# Antibody Fv variants against a BLUF domain-containing protein

The target was a BLUF domain-containing protein from Sphingomonadales.

Target sequence: MLQIVYISTATGTVDTAAILTTSRRNNARDGLTGLLYTNGKRFLQVLEGDIANVERALGRIDADPRHRAMVVLSSRDVNAREFGGWAMAERVAGDDGDAFVARVRALVAQASPSVRATFDGFVQLHRAA

Starting Fv, numbered sequentially along each chain: VH: EVQLVESGGGLVQPGGSLRLSCAASGFTVSGYMMHWVRQAPGKGLEWVGLIDLESGILIYDPKFQDRATISADNSKNTAYLQMNSLRAEDTAVYYCARFDKGKFDYWGQGTLVTVSS VL: DIQMTQSPSSLSASVGDRVTITCRASRDVKIFLNWYQQKPGKAPKVLIYYADTLAEGVPSRFSGSGSGTDYTLTISSLQPEDFATYYCLQHFLSPWTFGQGTKVEIK

Here is the predicted structure of the unmutated complex.
């Protein structure tokens, strides 16, 4: 199965609860698991599942006018779900948010210096909120 | 009307530096992914990197990471590419391009950089 | 890095011919695959994005297909204005990478 980590940016004021509700419905339908970590403007998301369903979800996300500037930080083939207990949970900065960020940092550790710096800048903005 | 105009190309000696500008009109640079793509004479297109100011994104091809700096100035509606330690293989036409909704929808005309002793 | 290999590197064809250009990625690019046309002395122009979506204003004789690692650009009836070099681009993972290009010459 495919595991994707990506970031995106809101194009205006977004209703995070509505995005999360829609994402949970779509992911449950498509057998996807993952986590959304956001401060309402910048989004970090992990998606796991069957390759075709993850690809379809990425297409919907990239086409959604409510956010833009999607950047894939990590793409891996995995044998088992690593985020399966987090069926599209919303996380804000805090205890579980820090654990999620640490897990994602490990996934992007092998990325280029500028991709890692982009992730680190994202985390820094969330902590300042 | 959306337009992108590159400038700052020219003849540079090996080891030299250049700053290229990409002046935008018809949209605000800070709200888009702005990319630099180059093309050596008779060769293919090569991606250099991107900036998106609002998103806080700044990503390079690793081969340029140590000697390229991409930046943007929202007050001048302009993106920049600074290249240092230039070599003969850096001779190319340099394009800026806006990426939006899954595609490079607008490109500048390109500016030629020639690295020669 | 994801390598993009185009075939053929060049071709000659007559007006009215069906032309097929292929692009193979070293890894799955998840349909984040675009096709660009470049005429001599000009900036590139998008033809196809998301593997098969025709860009606005592009003639319907152009089409894209494929998934995973294998993608195809087709020109159903070659026209004189289609003399150009064609590039595929993957924009799935950074660094974003172009194919080496396919030069189409009109006989």
């Amino acid at each position: 199965m495919l595991q994707i980590v990506y970031i995106s940016t809101a194009t205006g004021t977004v209703d995070t609860a509505a995005i999360l509700t829609t994402s949970r419905r779509n992911n449950a339908r498509d057998g996807l698991t993952g986590l959304l970590y956001t401060n309402g403007k910048r989004f970090l998301q992990v998606l796991e599942g069957d390759i075709a369903n993850v690809e379809r979800a990425l297409g919907r996300i990239d086409a959604d006018p409510r956010h833009r500037a999607m950047v894939v930080l990590s793409s891996r083939d995995v044998n088992a779900r690593e985020f399966g207990g987090w069926a599209m949970a919303e996380r804000v900065a805090g205890d579980d948010g820090d654990a999620f960020v640490a897990r994602v940092r490990a996934l992007v550790a092998q990325a280029s210096p500028s991709v890692r710096a982009t992730f680190d800048g994202f985390v820094q903005l969330h902590r300042a909120a | 009307e959306v337009q992108l105009v590159e400038s700052g190309g020219g003849l540079v000696q090996p080891g030299g530096s250049l700053r290229l500008s990409c002046a935008a009109s018809g949209f605000t640079v800070s709200g888009y992914m702005m990319h630099w793509v180059r093309q050596a004479p008779g060769k293919g297109l090569e991606w250099v990197g991107l900036i998106d100011l609002e998103s806080g994104i700044l990503i390079y091809d690793p081969k340029f990471q140590d000697r390229a700096t991409i930046s943007a100035d929202n007050s001048k509606n302009t993106a920049y590419l600074q290249m240092n330690s230039l070599r003969a293989e850096d001779t190319a036409v340099y394009y800026c391009a806006r990426f939006d909704k899954g595609k490079f929808d607008y490109w500048g005309q390109g500016t030629l950089v020639t690295v020669s002793s | 890095d994801i390598q993009m290999t185009q075939s053929p590197s060049s071709l000659s064809a007559s007006v009215g011919d069906r032309v097929t250009i292929t692009c193979r990625a070293s890894r799955d690019v998840k349909i984040f695959l675009n096709w660009y046309q470049q005429k001599p002395g000009k900036a590139p122009k998008v033809l196809i994005y998301y593997a098969d979506t025709l860009a606005e204003g592009v003639p319907s004789r152009f089409s894209g297909s494929g998934s995973g690692t294998d993608y195809t650009l087709t020109i159903s009836s070659l026209q004189p204005e289609d003399f150009a070099t064609y590039y595929c681009l993957q924009h799935f993972l950074s660094p974003w990478t172009f194919g080496q290009g396919t030069k189409v010459e009109i006989k």

All structures and effects described here came from computer prediction, and none was confirmed by experiment.

## VL H91R and VL W96Y

With H91R and W96Y in CDR-L3, the variant came out ahead of the starting design in the prediction. Neither original residue had held a steady contact. VL R91 formed a salt bridge with D62 on a target helix, while VL Y96 only grazed target V71, and VL L93 lost its packing against target S75. Pairing a long, positive side chain with the aspartate plausibly helped, though the changes were not tested separately. Both were kept in what became the current lead.

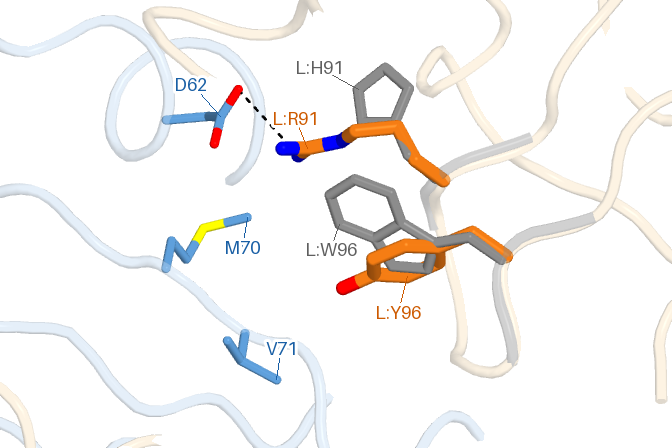
VL H91R and W96Y near target D62, M70 and V71, with old side chains in gray, new ones in orange and target residues in blue. The close-ups each come from a single predicted structure, whose polar contacts are dashed; the description keeps to bonds found in a majority of the models.

## VH S55I and VL F92Y

The predicted effect of VH S55I with VL F92Y was strongly negative, and the complex could not be modelled with confidence. In the current lead, VH S55 in CDR-H2 lightly touched target T9, R42, R68, A69 and L125, while VL F92 rested on the strand residues I4, V72 and S75. Either a branched side chain or an added hydroxyl may have crowded its site.

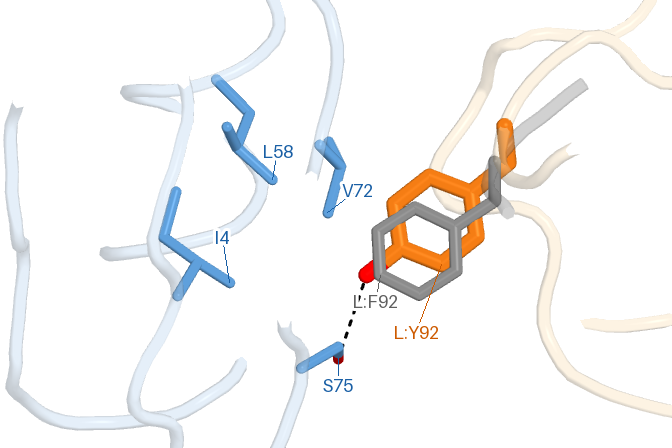
VL F92Y beside target I4, L58, V72 and S75.

## VH I57L

VH I57L, in CDR-H2, came out far behind in the prediction. The isoleucine had packed against target I7, V71 and T118, where strands meet a helix, but the leucine variant had no reliable placement. Leucine is similar in size and hydrophobicity and branches farther from the backbone, which suggested that shape mattered here.

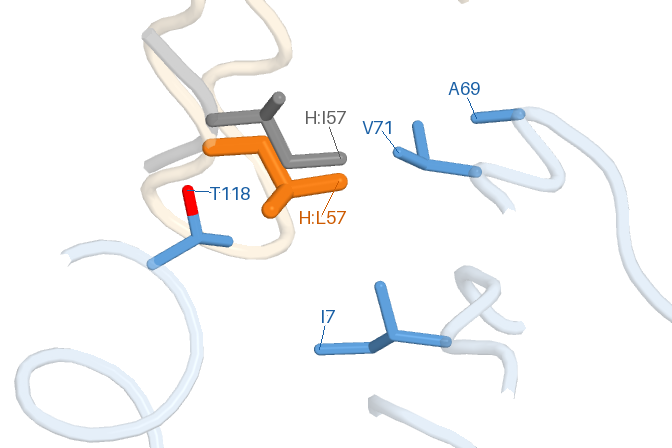
VH I57L among target I7, A69, V71 and T118.

## VH L58H and VL F32Y

Combining VH L58H with VL F32Y had a large negative predicted effect and left the binding mode uncertain. VH L58 had hydrogen-bonded to target T118 through its backbone, which histidine could in principle also do. VL F32 in CDR-L1 had lain against target L58, D62 and M70, a partly hydrophobic patch that may have had no room for a hydroxyl. Neither change could be singled out.

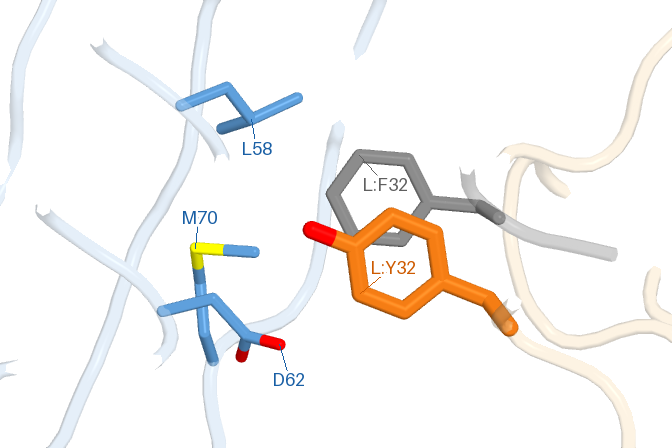
VL F32Y with target L58, D62 and M70.

## VH M33L

The CDR-H1 change M33L put the variant far behind in the prediction, without a trustworthy model of the complex. VH M33 had leaned on A69 in a target loop. Methionine is slender and flexible, and it may have reached that small residue in a way that the shorter, forked leucine could not.

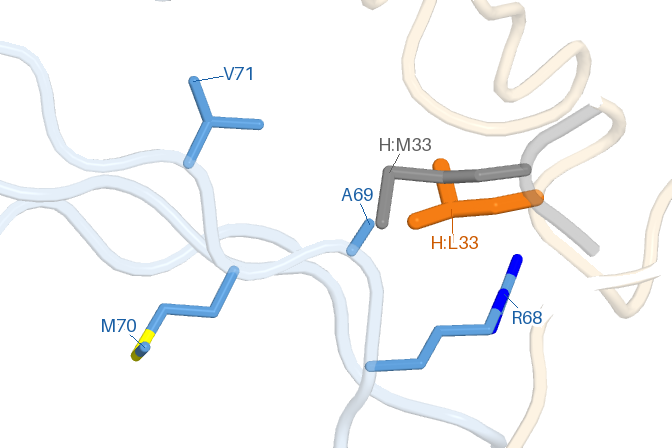
VH M33L next to target R68, A69, M70 and V71.

## VH I59T, VL Y50W and VL F92N

For VH I59T, VL Y50W and VL F92N together, the predicted effect was strongly negative. VH I59 had packed against target V115, VL Y50 had hydrogen-bonded to and rested on target D62, and VL F92 had covered target I4, V72 and S75. No dependable structure emerged. The changes made two hydrophobic side chains polar and removed the tyrosine hydroxyl, and any of these could have been costly.

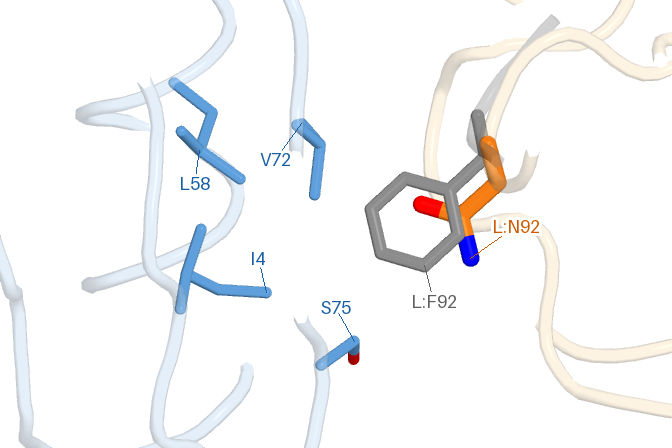
VL F92N with target I4, L58, V72 and S75, the variant overlaid on the earlier design's pose.

## VL F92I

On its own, VL F92I came out far behind in the prediction, and the Fv was not placed reliably. Isoleucine kept the position hydrophobic, so that property alone was evidently not enough. Its branch next to the backbone may have fitted poorly where the flat ring had met target I4, V72 and S75.

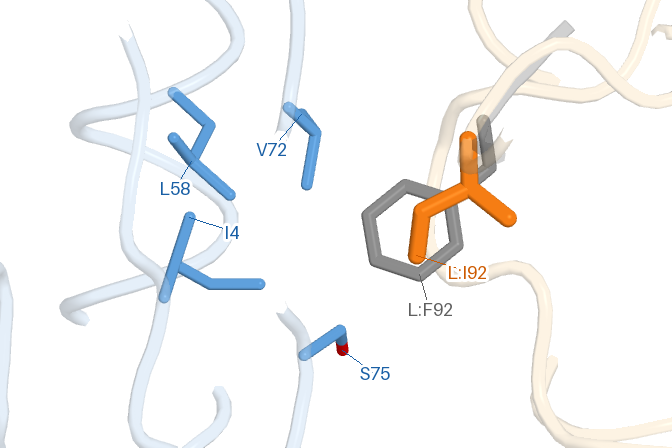
VL F92I facing target I4, L58, V72 and S75.

## VH S55A

The predicted effect of VH S55A was positive, and this variant became the current lead. Serine had made only glancing contacts, whereas VH A55 hydrogen-bonded to target R42 through its backbone. That bond needs no particular side chain and had also been present in the starting design. Dropping the hydroxyl may simply have let the loop settle more closely.

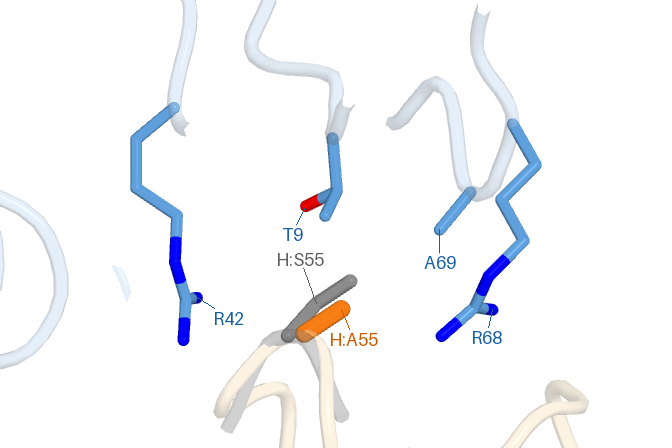
VH S55A near target T9, R42, R68 and A69.

## VL R91F and VL F92L

VL R91F with VL F92L came out about level in the prediction and was not carried forward. VL F91 made no steady contact, so its predecessor's salt bridge with target D62 was gone. VL L92 still packed against target V72 and S75 but no longer against I4.

Elsewhere, VL R27 gained a hydrogen bond to target S75, VL K30 formed a salt bridge with target D77, and VL F32 traded target D62 for V72. VH I57 lost target V71, and VH Q65 lost its hydrogen bond to target S114. The gains may have offset the losses, and the VL R91 salt bridge was dispensable in this combination.

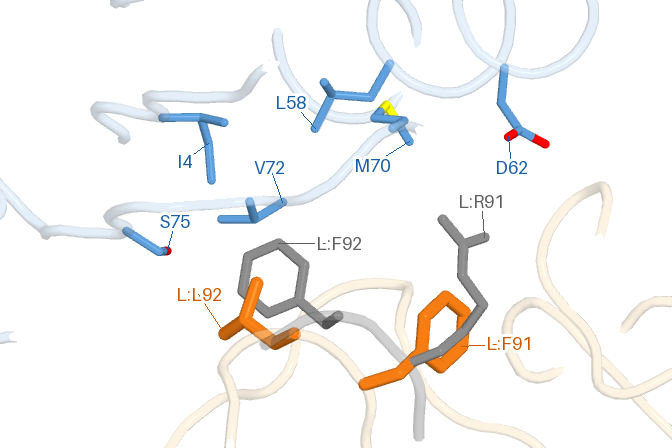
VL F92L and R91F with target I4, L58, D62, M70, V72 and S75.

## VH D52I and VL Y96N

Pairing VH D52I with VL Y96N gave a large negative predicted effect and no credible placement. VH D52 in CDR-H2 had formed a salt bridge with the target loop residue R68, which isoleucine cannot do. Since VL Y96 had only brushed target V71, the lost charge was the likelier cause, though it was not isolated.

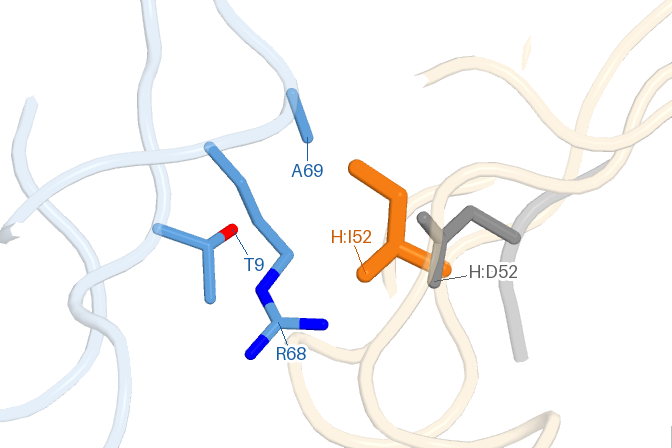
VH D52I beside target T9, R68 and A69.

## VH Y32E and VH A55W

The variant carrying VH Y32E and A55W fell far behind in the prediction, and its interface could not be read with confidence. VH Y32 had made only slight contact with target R68. VH A55 had sat close enough to target R42 for a backbone hydrogen bond, so tryptophan may have been too bulky, although the glutamate could also have contributed.

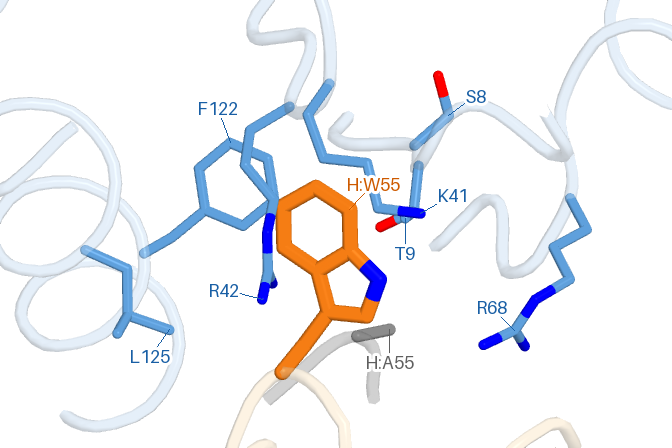
VH A55W superimposed on the earlier design's pose, with target T9, K41, R42, R68, F122 and L125.

## VH I59T, VL F32L and VL S94K

VH I59T, VL F32L and VL S94K came out far behind in the prediction, with the pose left in doubt. The first two changes shrank side chains that had packed against target V115 and against target L58, D62 and M70, respectively. The third put a long, charged residue where serine had skimmed the nonpolar V115. Their separate effects remained unknown.

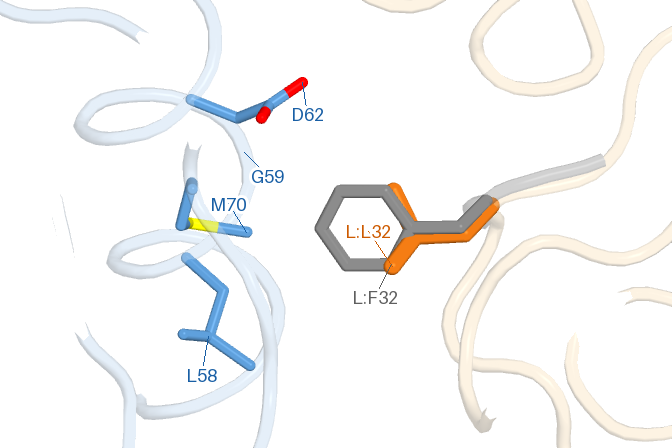
VL F32L with target L58, G59, D62 and M70, the variant laid over the earlier design's pose.

## VH D52Y and VH I57T

Within CDR-H2, D52Y plus I57T had a strongly negative predicted effect, and no reliable complex was obtained. Tyrosine removed the charge that had paired with target R68. Threonine kept isoleucine's branch point but offered less hydrophobic surface to target I7, V71 and T118. Either loss might have been enough.

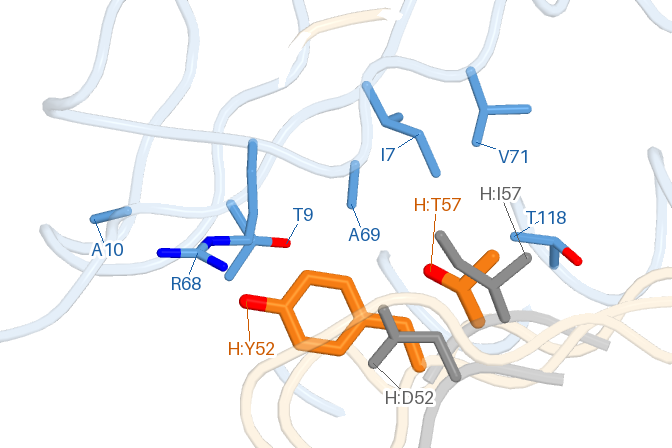
VH I57T and D52Y near target I7, T9, R68, A69, V71 and T118.

## VH I57Q and VL D28H

With VH I57Q and VL D28H, the design came out far behind in the prediction. VH Q57 left the I7, V71 and T118 patch, instead touching target A69 and hydrogen-bonding to its backbone. VL H28 packed against target I51, replacing an aspartate that had sat near the like-charged target E55.

VH I59 moved from target V115 to V71 and S114, and VL I31 reached target G59. VH E54 lost its salt bridge with target K41, and VH L58 lost its backbone bond to target T118. Given the other results at VH 57, a displaced CDR-H2 probably outweighed any relief of charge repulsion.

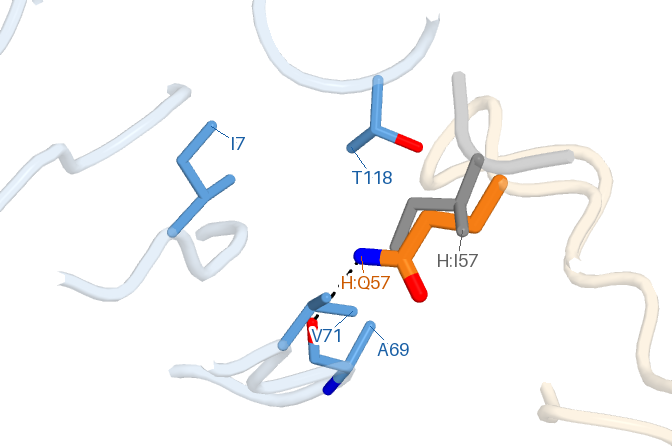
VH I57Q with target I7, A69, V71 and T118.

## VL R27W

The predicted effect of VL R27W, in CDR-L1, was roughly neutral, so the current lead was retained. Arginine had only just reached target S75, and tryptophan made no lasting contact. The position appeared to contribute little in this design.

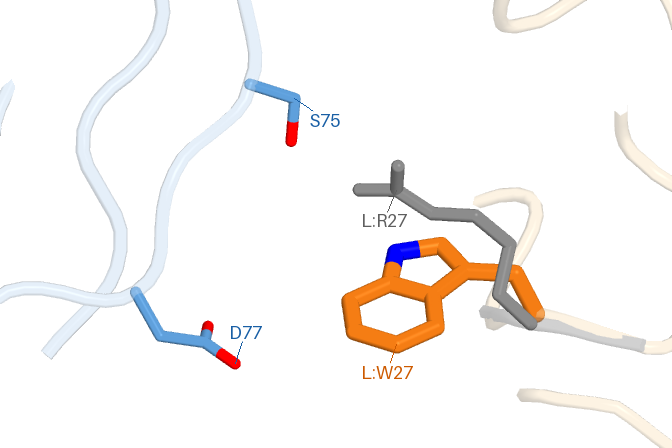
VL R27W near target S75 and D77.

## VH G31V, VH D100H and VL K30F

Together, VH G31V, VH D100H and VL K30F came out ahead in the prediction, and all three were kept. VH V31 preserved the backbone hydrogen bond to target R68, and VH 100 in CDR-H3 had no steady contact before or after. Where VL K30 had packed against target L2, the phenylalanine covered both L2 and E55.

VH Y60 gained packing against target S114, VL R27 hydrogen-bonded to target S75, and VL I31 met target G59. VL D28 no longer sat close to target E55, while the contacts of VH I57 with target I7 and VL Y50 with target A63 disappeared. The ring's broader surface may have helped, but no change was tested alone.

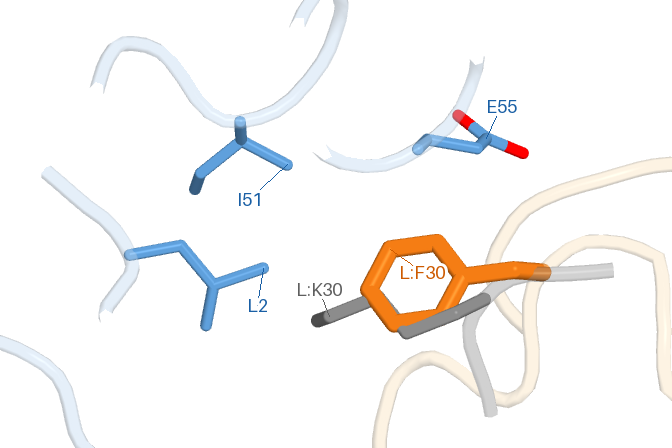
VL K30F with target L2, I51 and E55.

## Final design

That last variant was the best overall, coming out far ahead of the start in the prediction, with a confidently modelled interface. It carried VH G31V, S55A and D100H, and VL K30F, H91R and W96Y.

Final sequence: VH: EVQLVESGGGLVQPGGSLRLSCAASGFTVSVYMMHWVRQAPGKGLEWVGLIDLEAGILIYDPKFQDRATISADNSKNTAYLQMNSLRAEDTAVYYCARFHKGKFDYWGQGTLVTVSS VL: DIQMTQSPSSLSASVGDRVTITCRASRDVFIFLNWYQQKPGKAPKVLIYYADTLAEGVPSRFSGSGSGTDYTLTISSLQPEDFATYYCLQRFLSPYTFGQGTKVEIK

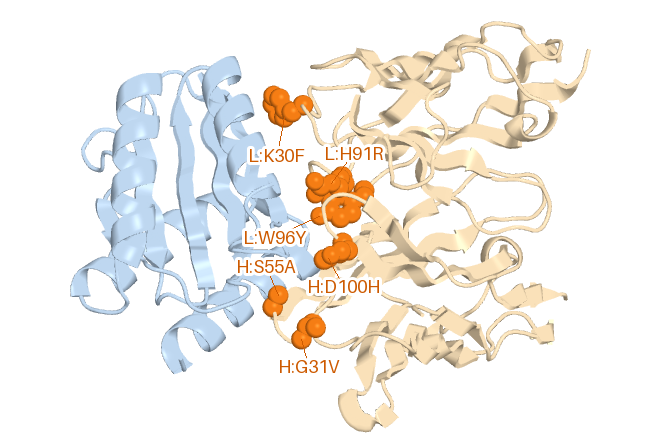
The whole final complex, with the target in pale blue, the binder in pale orange and side chains that differ from the start as orange spheres.

## What the target wants from a binder

On VH, the predictions favored acidic residues at 52 and 54 facing target R68 and K41, and a small alanine at 55, where the backbone met target R42. Hydrophobic shape mattered too, with isoleucine preferred at 57 against target V71 and T118, and methionine at 33 against target A69. VH I59 covered target V115, while VH L58, Y60 and Q65 hydrogen-bonded to that same helix.

On VL, they favored phenylalanine at 30, 32 and 92, over the surfaces around target L2, L58 and V72. Target D62 was met by tyrosine at 50 and arginine at 91, although the combination of F91 and L92 did about as well.

The predictions argued against VH M33L, VH I57L and VL F92I, each strongly negative alone despite looking conservative. Less certainly, because these came with other changes, they disfavored bulk at VH 55, loss of charge at VH 52, and polar replacements at VH 57, VH 59 or VL 92.